User: The target is a DUF1934 domain-containing protein from Halanaerobium: MTKKVSIKLENEQKLINDQELQQFKNHYQGDFYLKNQKLYLSYQDDAEGIDGAQTILKIDPSQERVLLLRQDPAAMKQDFSSGSKKPGYFKTAYGEIKLAVKTKSLVMELEAESGLIEIDYQVYLGGELNAEHRLKINYKVVN

The starting minibinder has 68 residues: NVKPVSDEEFEEILKSKKGRLSSEEIMKLIDMAKGSKEQLKLLAAELKKRGTREYFPIIAYYYDKLNQ

Computed backbone of the complex, before any changes:
Amino acid sequence: MTKKVSIKLENEQKLINDQELQQFKNHYQGDFYLKNQKLYLSYQDDAEGIDGAQTILKIDPSQERVLLLRQDPAAMKQDFSSGSKKPGYFKTAYGEIKLAVKTKSLVMELEAESGLIEIDYQVYLGGELNAEHRLKINYKVVN
Amino acid sequence: NVKPVSDEEFEEILKSKKGRLSSEEIMKLIDMAKGSKEQLKLLAAELKKRGTREYFPIIAYYYDKLNQ
């Protein structure tokens, strides 16, 4: 059963070459559903440069894993698996950029129709560490 | 194909952008700037001002390649 959900994403980013922390906050309205003991959040990402791309967050508490899949025009795959470095991509009009995500910690506080997920991770491009992130996902089913 | 432009011309191109930038426009600007540290710095500053979030690791990657 699909329900409407409010999603708040907060991302703190520190580039390896920059001492200043950048912070981004986004709010979305989307869809929430459960399938095979996994939670799915689906929304359009209307941030500048992402252009409304449909995005799915697949949350698997039993595996301590979150998968972000975003469709064109700014398609992206980021696989957050606790303690692991996983391959992914960022697809652009000029080609696909291969990336890797190393998940330093992944914490979930989930209830039946709300949750908070915090992910500390590093992004690698071309085999080199490029950025460190903290992502906070806060969602609540709306009735 | 995009010809190299001067740092001053690139800055004027950035100033001319009035609306929200698409993914395609941002990548075009990166492609123009990737041969110049100054242009990459100008672009990063513009995207930071706009609150654009996803492109900074790519800009940093090209910046670091110019140090080689």

Where do they meet?

Model: Binder helix 4 lies across target strands bearing Leu15, Phe24, Arg70, Phe90, Ile97 and Leu125. Helices 2 and 3 and a binder loop reach the target's loops, around Glu20, Tyr94 and the acidic stretch from Asp46 to Asp51. All structures and binding effects here are computed predictions, not measurements.

User: What does E54I do in helix 4?

Model: It scores below the starting design, our first incumbent. Binder Glu54 forms a salt bridge with target Arg70 and touches Ile50 and Met76. Isoleucine cannot pair with that charge, which may explain why the variant has no reliable placement.

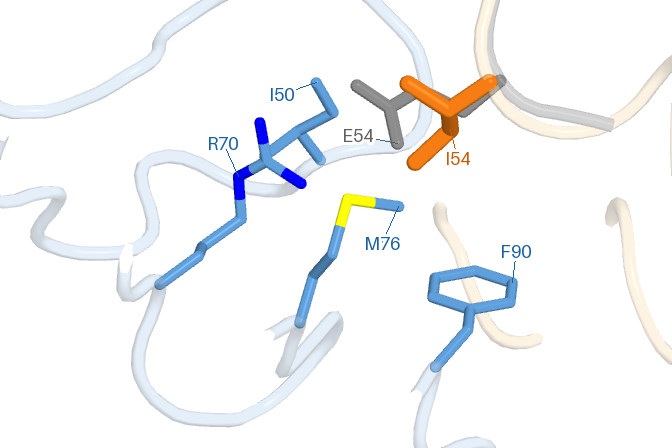
E54I, with the old side chain gray, the new one orange, and target Ile50, Arg70, Met76 and Phe90 blue. The close-ups each come from a single predicted structure, whose polar contacts are dashed; some don't hold up in repeat predictions, and the text doesn't count them.

User: And K48Y, in helix 3?

Model: Predicted affinity decreases sharply. Binder Lys48 pairs with target Glu20, and tyrosine removes that positive charge. The variant's position is uncertain, so this cause is an inference.

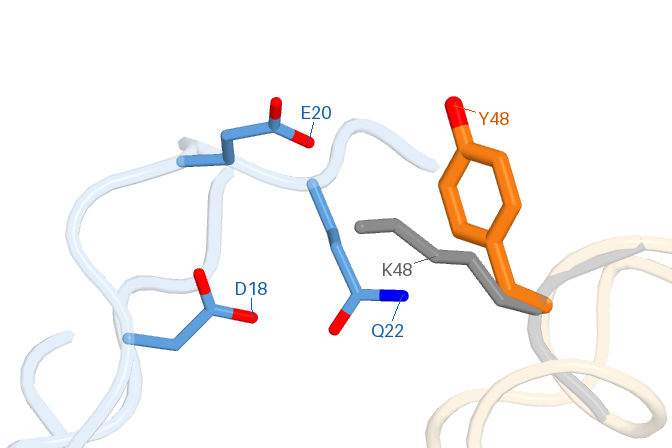
K48Y overlaid on the earlier pose, near target Asp18, Glu20 and Gln22.

User: How does I58N fare in helix 4?

Model: It is predicted to be very damaging. Binder Ile58 rests against target Phe90 and Ile97, a greasy patch probably ill suited to a polar amide. No dependable pose emerges.

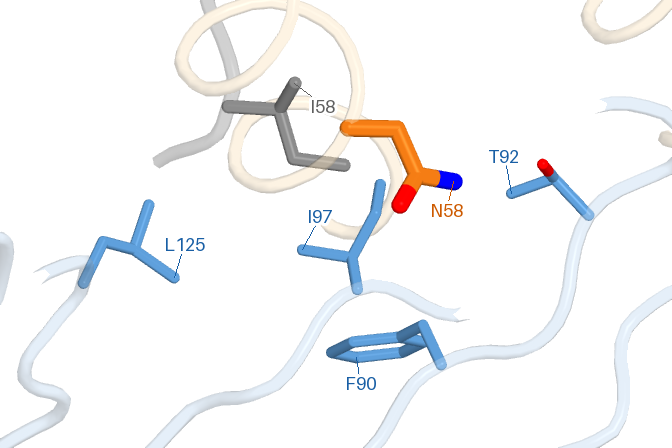
I58N with target Phe90, Thr92, Ile97 and Leu125.

User: What about R53A, in the same helix?

Model: It is predicted to be tolerated, without gain, so the incumbent stays. Alanine keeps the contact with target Phe24. It loses a salt bridge to target Asp45 but also removes a like charge near Arg70, and these effects may cancel.

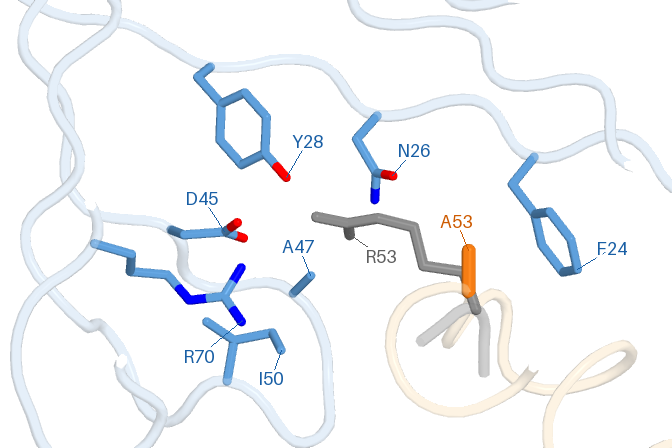
R53A with target Phe24, Asp45 and Arg70.

User: Suppose one step combines R20Y/R50Y/R53P/E54R.

Model: That scores far below the incumbent, with no trustworthy pose. Binder Arg20, in a loop, and Arg50, in helix 3, normally contact target Glu48. Proline could distort helix 4, and the new Arg54 could repel target Arg70, but no single cause is isolated.

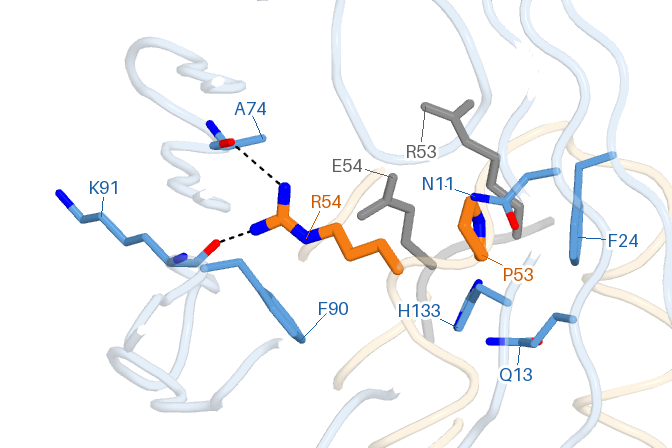
R53P and E54R with target Asn11, Gln13, Phe24 and Phe90.

User: What happens with I58S?

Model: It is predicted to impair binding, though less severely than asparagine, and its placement is unresolved. Both results suggest that target Phe90 and Ile97 favor a nonpolar partner.

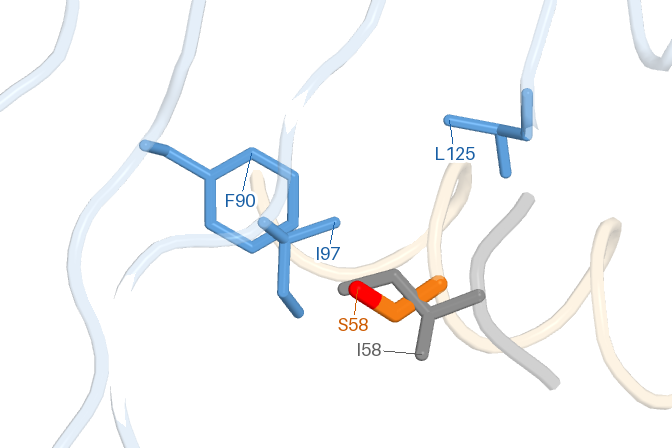
I58S with target Phe90, Ile97 and Leu125.

User: And S22D/Y55W/F56A/Y61L?

Model: Predicted affinity decreases greatly. Binder loop residue 22 turns acidic near target Asp51, while three helix 4 aromatics that cover target Phe90, Phe24 and Leu125 change together. Their separate effects are unknown, as is the new arrangement.

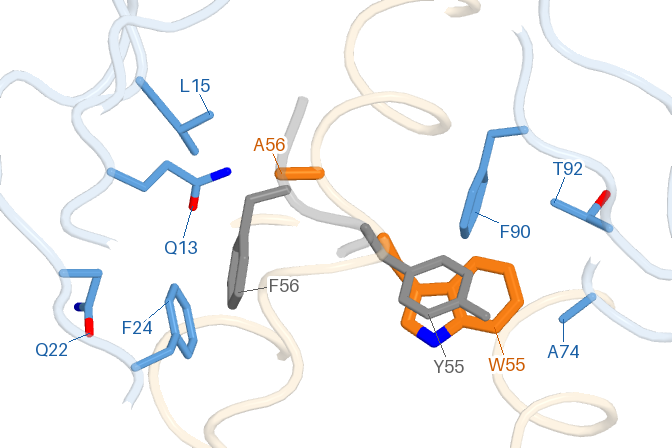
F56A and Y55W with target Leu15, Gln22, Phe24 and Phe90.

User: How about S23K/M27V/F56Y/P57H, across helices 2 and 4?

Model: This step scores far below the incumbent. Binder Ser23 hydrogen-bonds to target Asp51, binder Met27 meets target Thr92 and Tyr94, and binder Phe56 and Pro57 lean on target Leu15. Any of these could suffer, as the variant cannot be placed reliably.

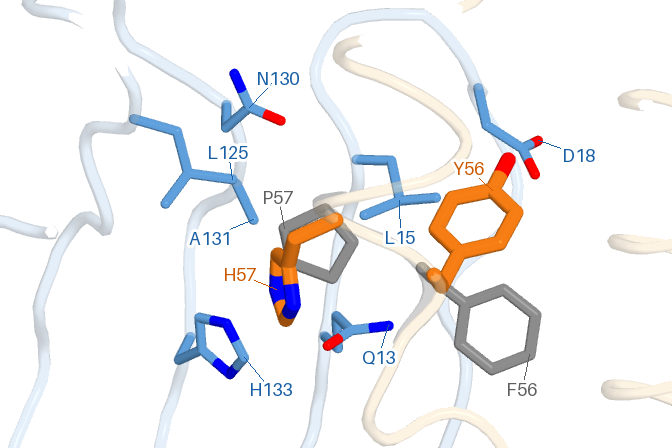
P57H and F56Y overlaid on the earlier pose, near target Gln13, Leu15 and Ala131.

User: What does S23D do alone?

Model: It is predicted to be severely damaging. Binder Ser23 bonds to target Asp51 through both backbone and side chain. Aspartate would put two negative charges together, a plausible cause, although no convincing pose confirms it.

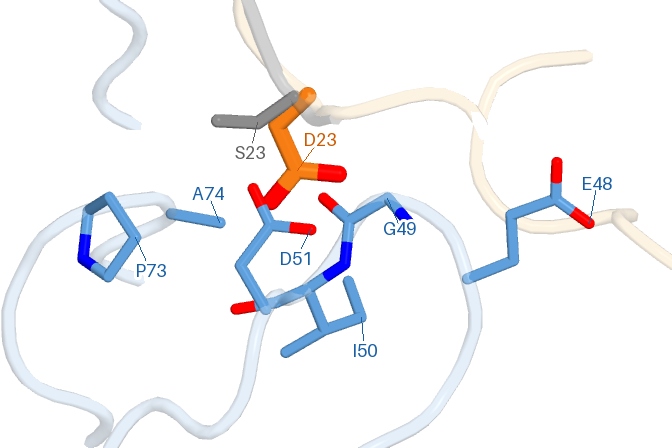
S23D overlaid on the earlier pose, near target Glu48, Gly49 and Asp51.

User: And T52V, in the loop before helix 4?

Model: Predicted affinity increases greatly, making this the new incumbent. Binder Thr52 only grazes target Phe24 and Glu48, whereas valine settles against Glu48. Binder Lys48 also gains a salt bridge to target Asp18. Swapping a hydroxyl for a methyl may seat the loop better, though these modest changes hardly explain the size of the gain.

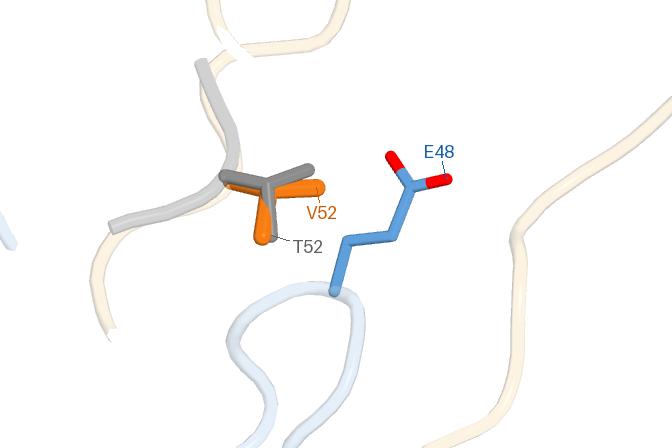
T52V with target Glu48.

User: What follows from E54D?

Model: It scores about level with the incumbent and is not carried forward. The shorter acid keeps the salt bridge to target Arg70 and the Ile50 contact, and also touches Met76. Charge seems to matter more than length.

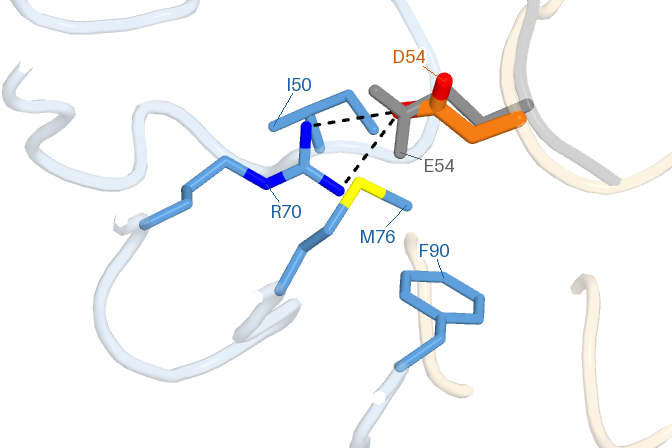
E54D with target Ile50, Arg70, Met76 and Phe90.

User: What of K48Q/V52R/F56Q/Q68H?

Model: The set is predicted to impair binding greatly, leaving no clear pose. It removes binder Lys48's charge, replaces the compact Val52 and offers a polar group to target Leu15 and Phe24. Binder Gln68, at the chain's end, has no stable contact to lose, but the blame cannot be divided.

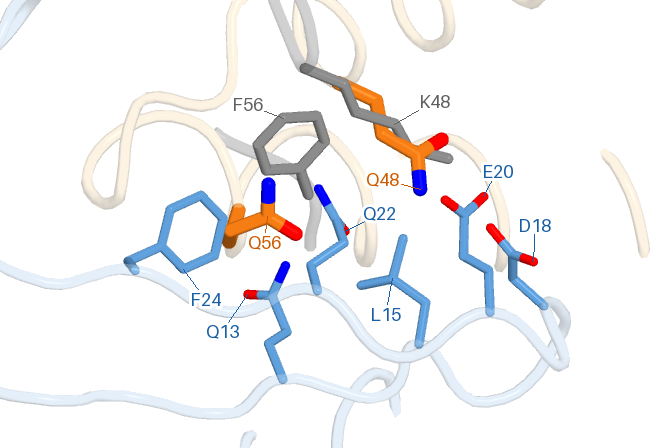
F56Q and K48Q overlaid on the earlier pose, near target Leu15, Asp18, Glu20 and Phe24.

User: How does E54I fare with the binder's Val52 in place?

Model: It scores far below the incumbent. Isoleucine touches target Ile50 and Phe90, but the Arg70 salt bridge is gone. Nonpolar contact apparently cannot replace the pairing that either acid supplies.

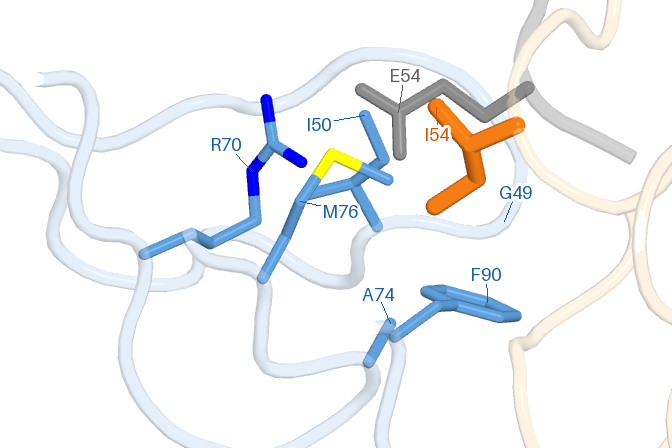
E54I with target Ile50, Arg70 and Phe90.

User: And D64R, late in helix 4?

Model: It is predicted to improve binding and becomes the incumbent. Binder Asp64 hydrogen-bonds to target Asn17. Arginine lies against target Ile16 and Asn17, pairs with Glu128, and hydrogen-bonds to Asn130 and the Leu129 backbone, so its reach and charge probably help. Elsewhere, helix 2 gains packing, while binder Lys48 loses its bridge to target Asp18.

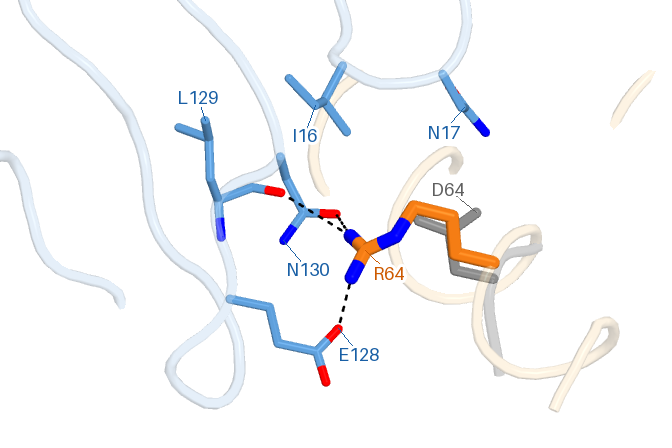
D64R with target Ile16, Asn17, Glu128, Leu129 and Asn130.

User: What does G19N/S23K/Y61S/Y63G do?

Model: Predicted affinity decreases steeply, and the placement becomes uncertain. The binder gives up Ser23's hydroxyl, which bonds to target Asp51, and Tyr61's ring, which covers target Leu125, Gly126 and Asn130. Binder Gly19, in a loop, and Tyr63, in helix 4, scarcely reach the target, although a new glycine could loosen that helix. Any of the four may contribute.

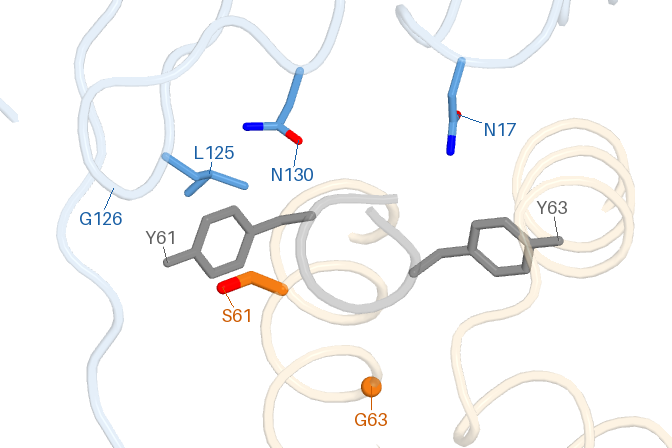
Y61S and Y63G overlaid on the earlier pose, near target Asn17, Leu125, Gly126 and Asn130.

User: How about Y55L, in helix 4?

Model: It is predicted to be highly damaging. Leucine still touches target Phe90 but loses tyrosine's packing and hydrogen bond with the Gly49 backbone. Some helix 2 contacts also vanish. Hydrophobicity alone seems insufficient here.

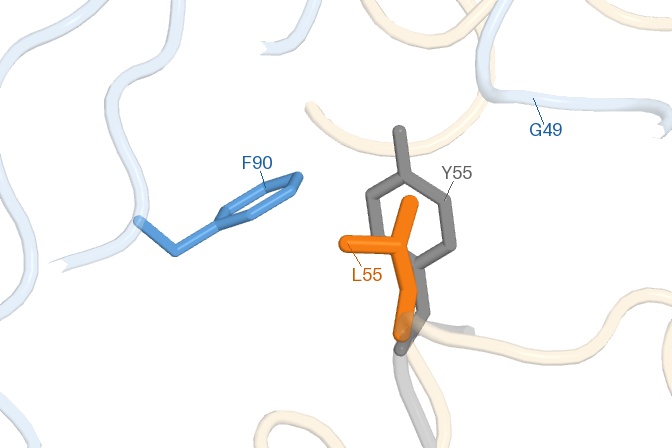
Y55L with target Gly49 and Phe90.

User: And L21D, in the loop before helix 2?

Model: That substitution scores far below the incumbent. The residue's backbone hydrogen bonds to target Glu48 and Gly49 survive, but aspartate brings a negative charge close to Glu48, and binder Arg50 stops packing there. Repulsion is the likely cost.

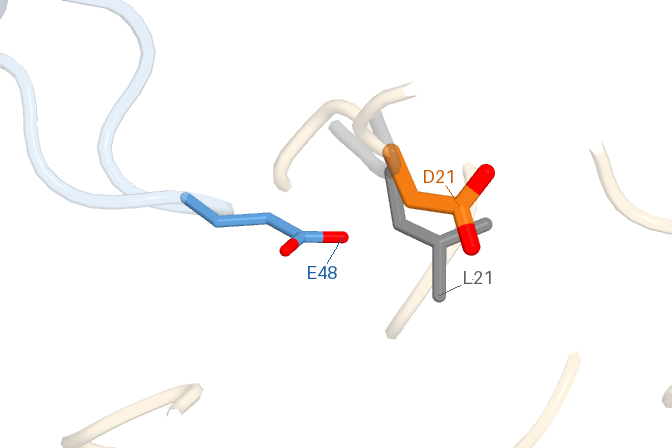
L21D with target Glu48.

User: What about E24K/D31M/F56L/P57V, in helices 2 and 4?

Model: This step is predicted to be advantageous and becomes the incumbent. Binder Lys24 rests on target Ala93, which the glutamate only brushes. Binder Met31 keeps aspartate's packing against target Tyr94, without the hydrogen bond. Binder Leu56 retains target Phe24 but releases Leu15 and Gln22, while binder Val57 keeps target Ala131 and trades Gln13 and Leu15 for Leu125.

Elsewhere, binder Val2 reaches target Tyr94 and binder Arg53 reaches target Asn11 and Gln13, while binder Ser23 and Met27 lose some packing. Shedding two acids may suit this acidic site, but no substitution earns individual credit.

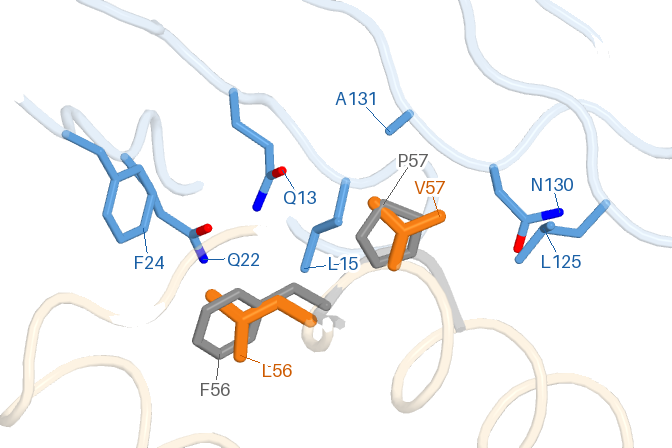
P57V and F56L with target Leu15, Phe24, Leu125 and Ala131.

User: What does R64S do?

Model: Predicted affinity is essentially unchanged, so arginine stays. Serine gives up the salt bridge to target Glu128 and the hydrogen bond to Asn130. Binder Tyr61 gains contact with target Gly126, and binder Lys24 leaves target Ala93. Arginine's bonds thus look dispensable here, and the D64R gain may partly reflect removing an acid near target Glu128.

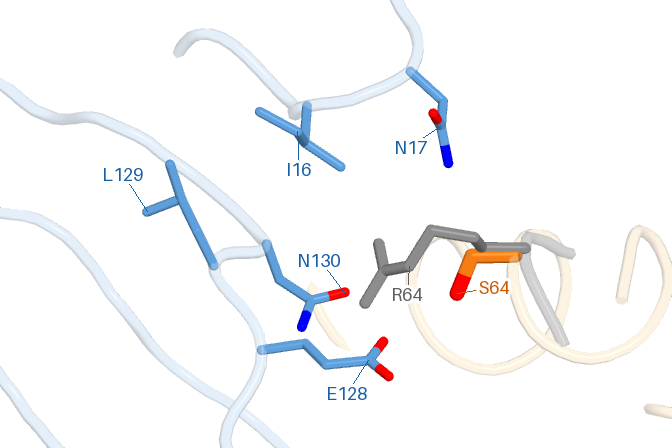
R64S with target Asn17, Glu128 and Asn130.

User: Which design comes out best overall?

Model: The one carrying E24K/D31M/T52V/F56L/P57V/D64R, which scores far above the start: NVKPVSDEEFEEILKSKKGRLSSKEIMKLIMMAKGSKEQLKLLAAELKKRGVREYLVIIAYYYRKLNQ

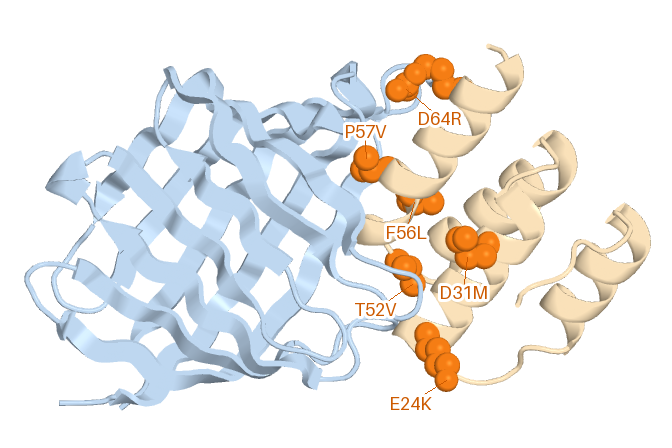
The final complex, with the target pale blue, the binder pale orange and side chains that differ from the start as orange spheres.

User: What does this target want from a binder?

Model: The predictions favor a helix 4 with an acid at 54 for target Arg70, tyrosine at 55 for target Gly49 and Phe90, and a nonpolar residue at 58 for target Phe90 and Ile97. Around it, they favor valine at binder position 52, serine at 23 for target Asp51, and lysine at 48 for target Asp18 and Glu20.

Binder Lys24, Met31, Leu56 and Val57 are supported only as a group. Position 53 tolerates alanine, and 64 accepts arginine or serine. The predictions argue against acids at binder positions 21 and 23, beside the target's acidic loop, against polar residues at 58, and against losing the charge at 48 or 54 or the hydrogen-bonding ring at 55.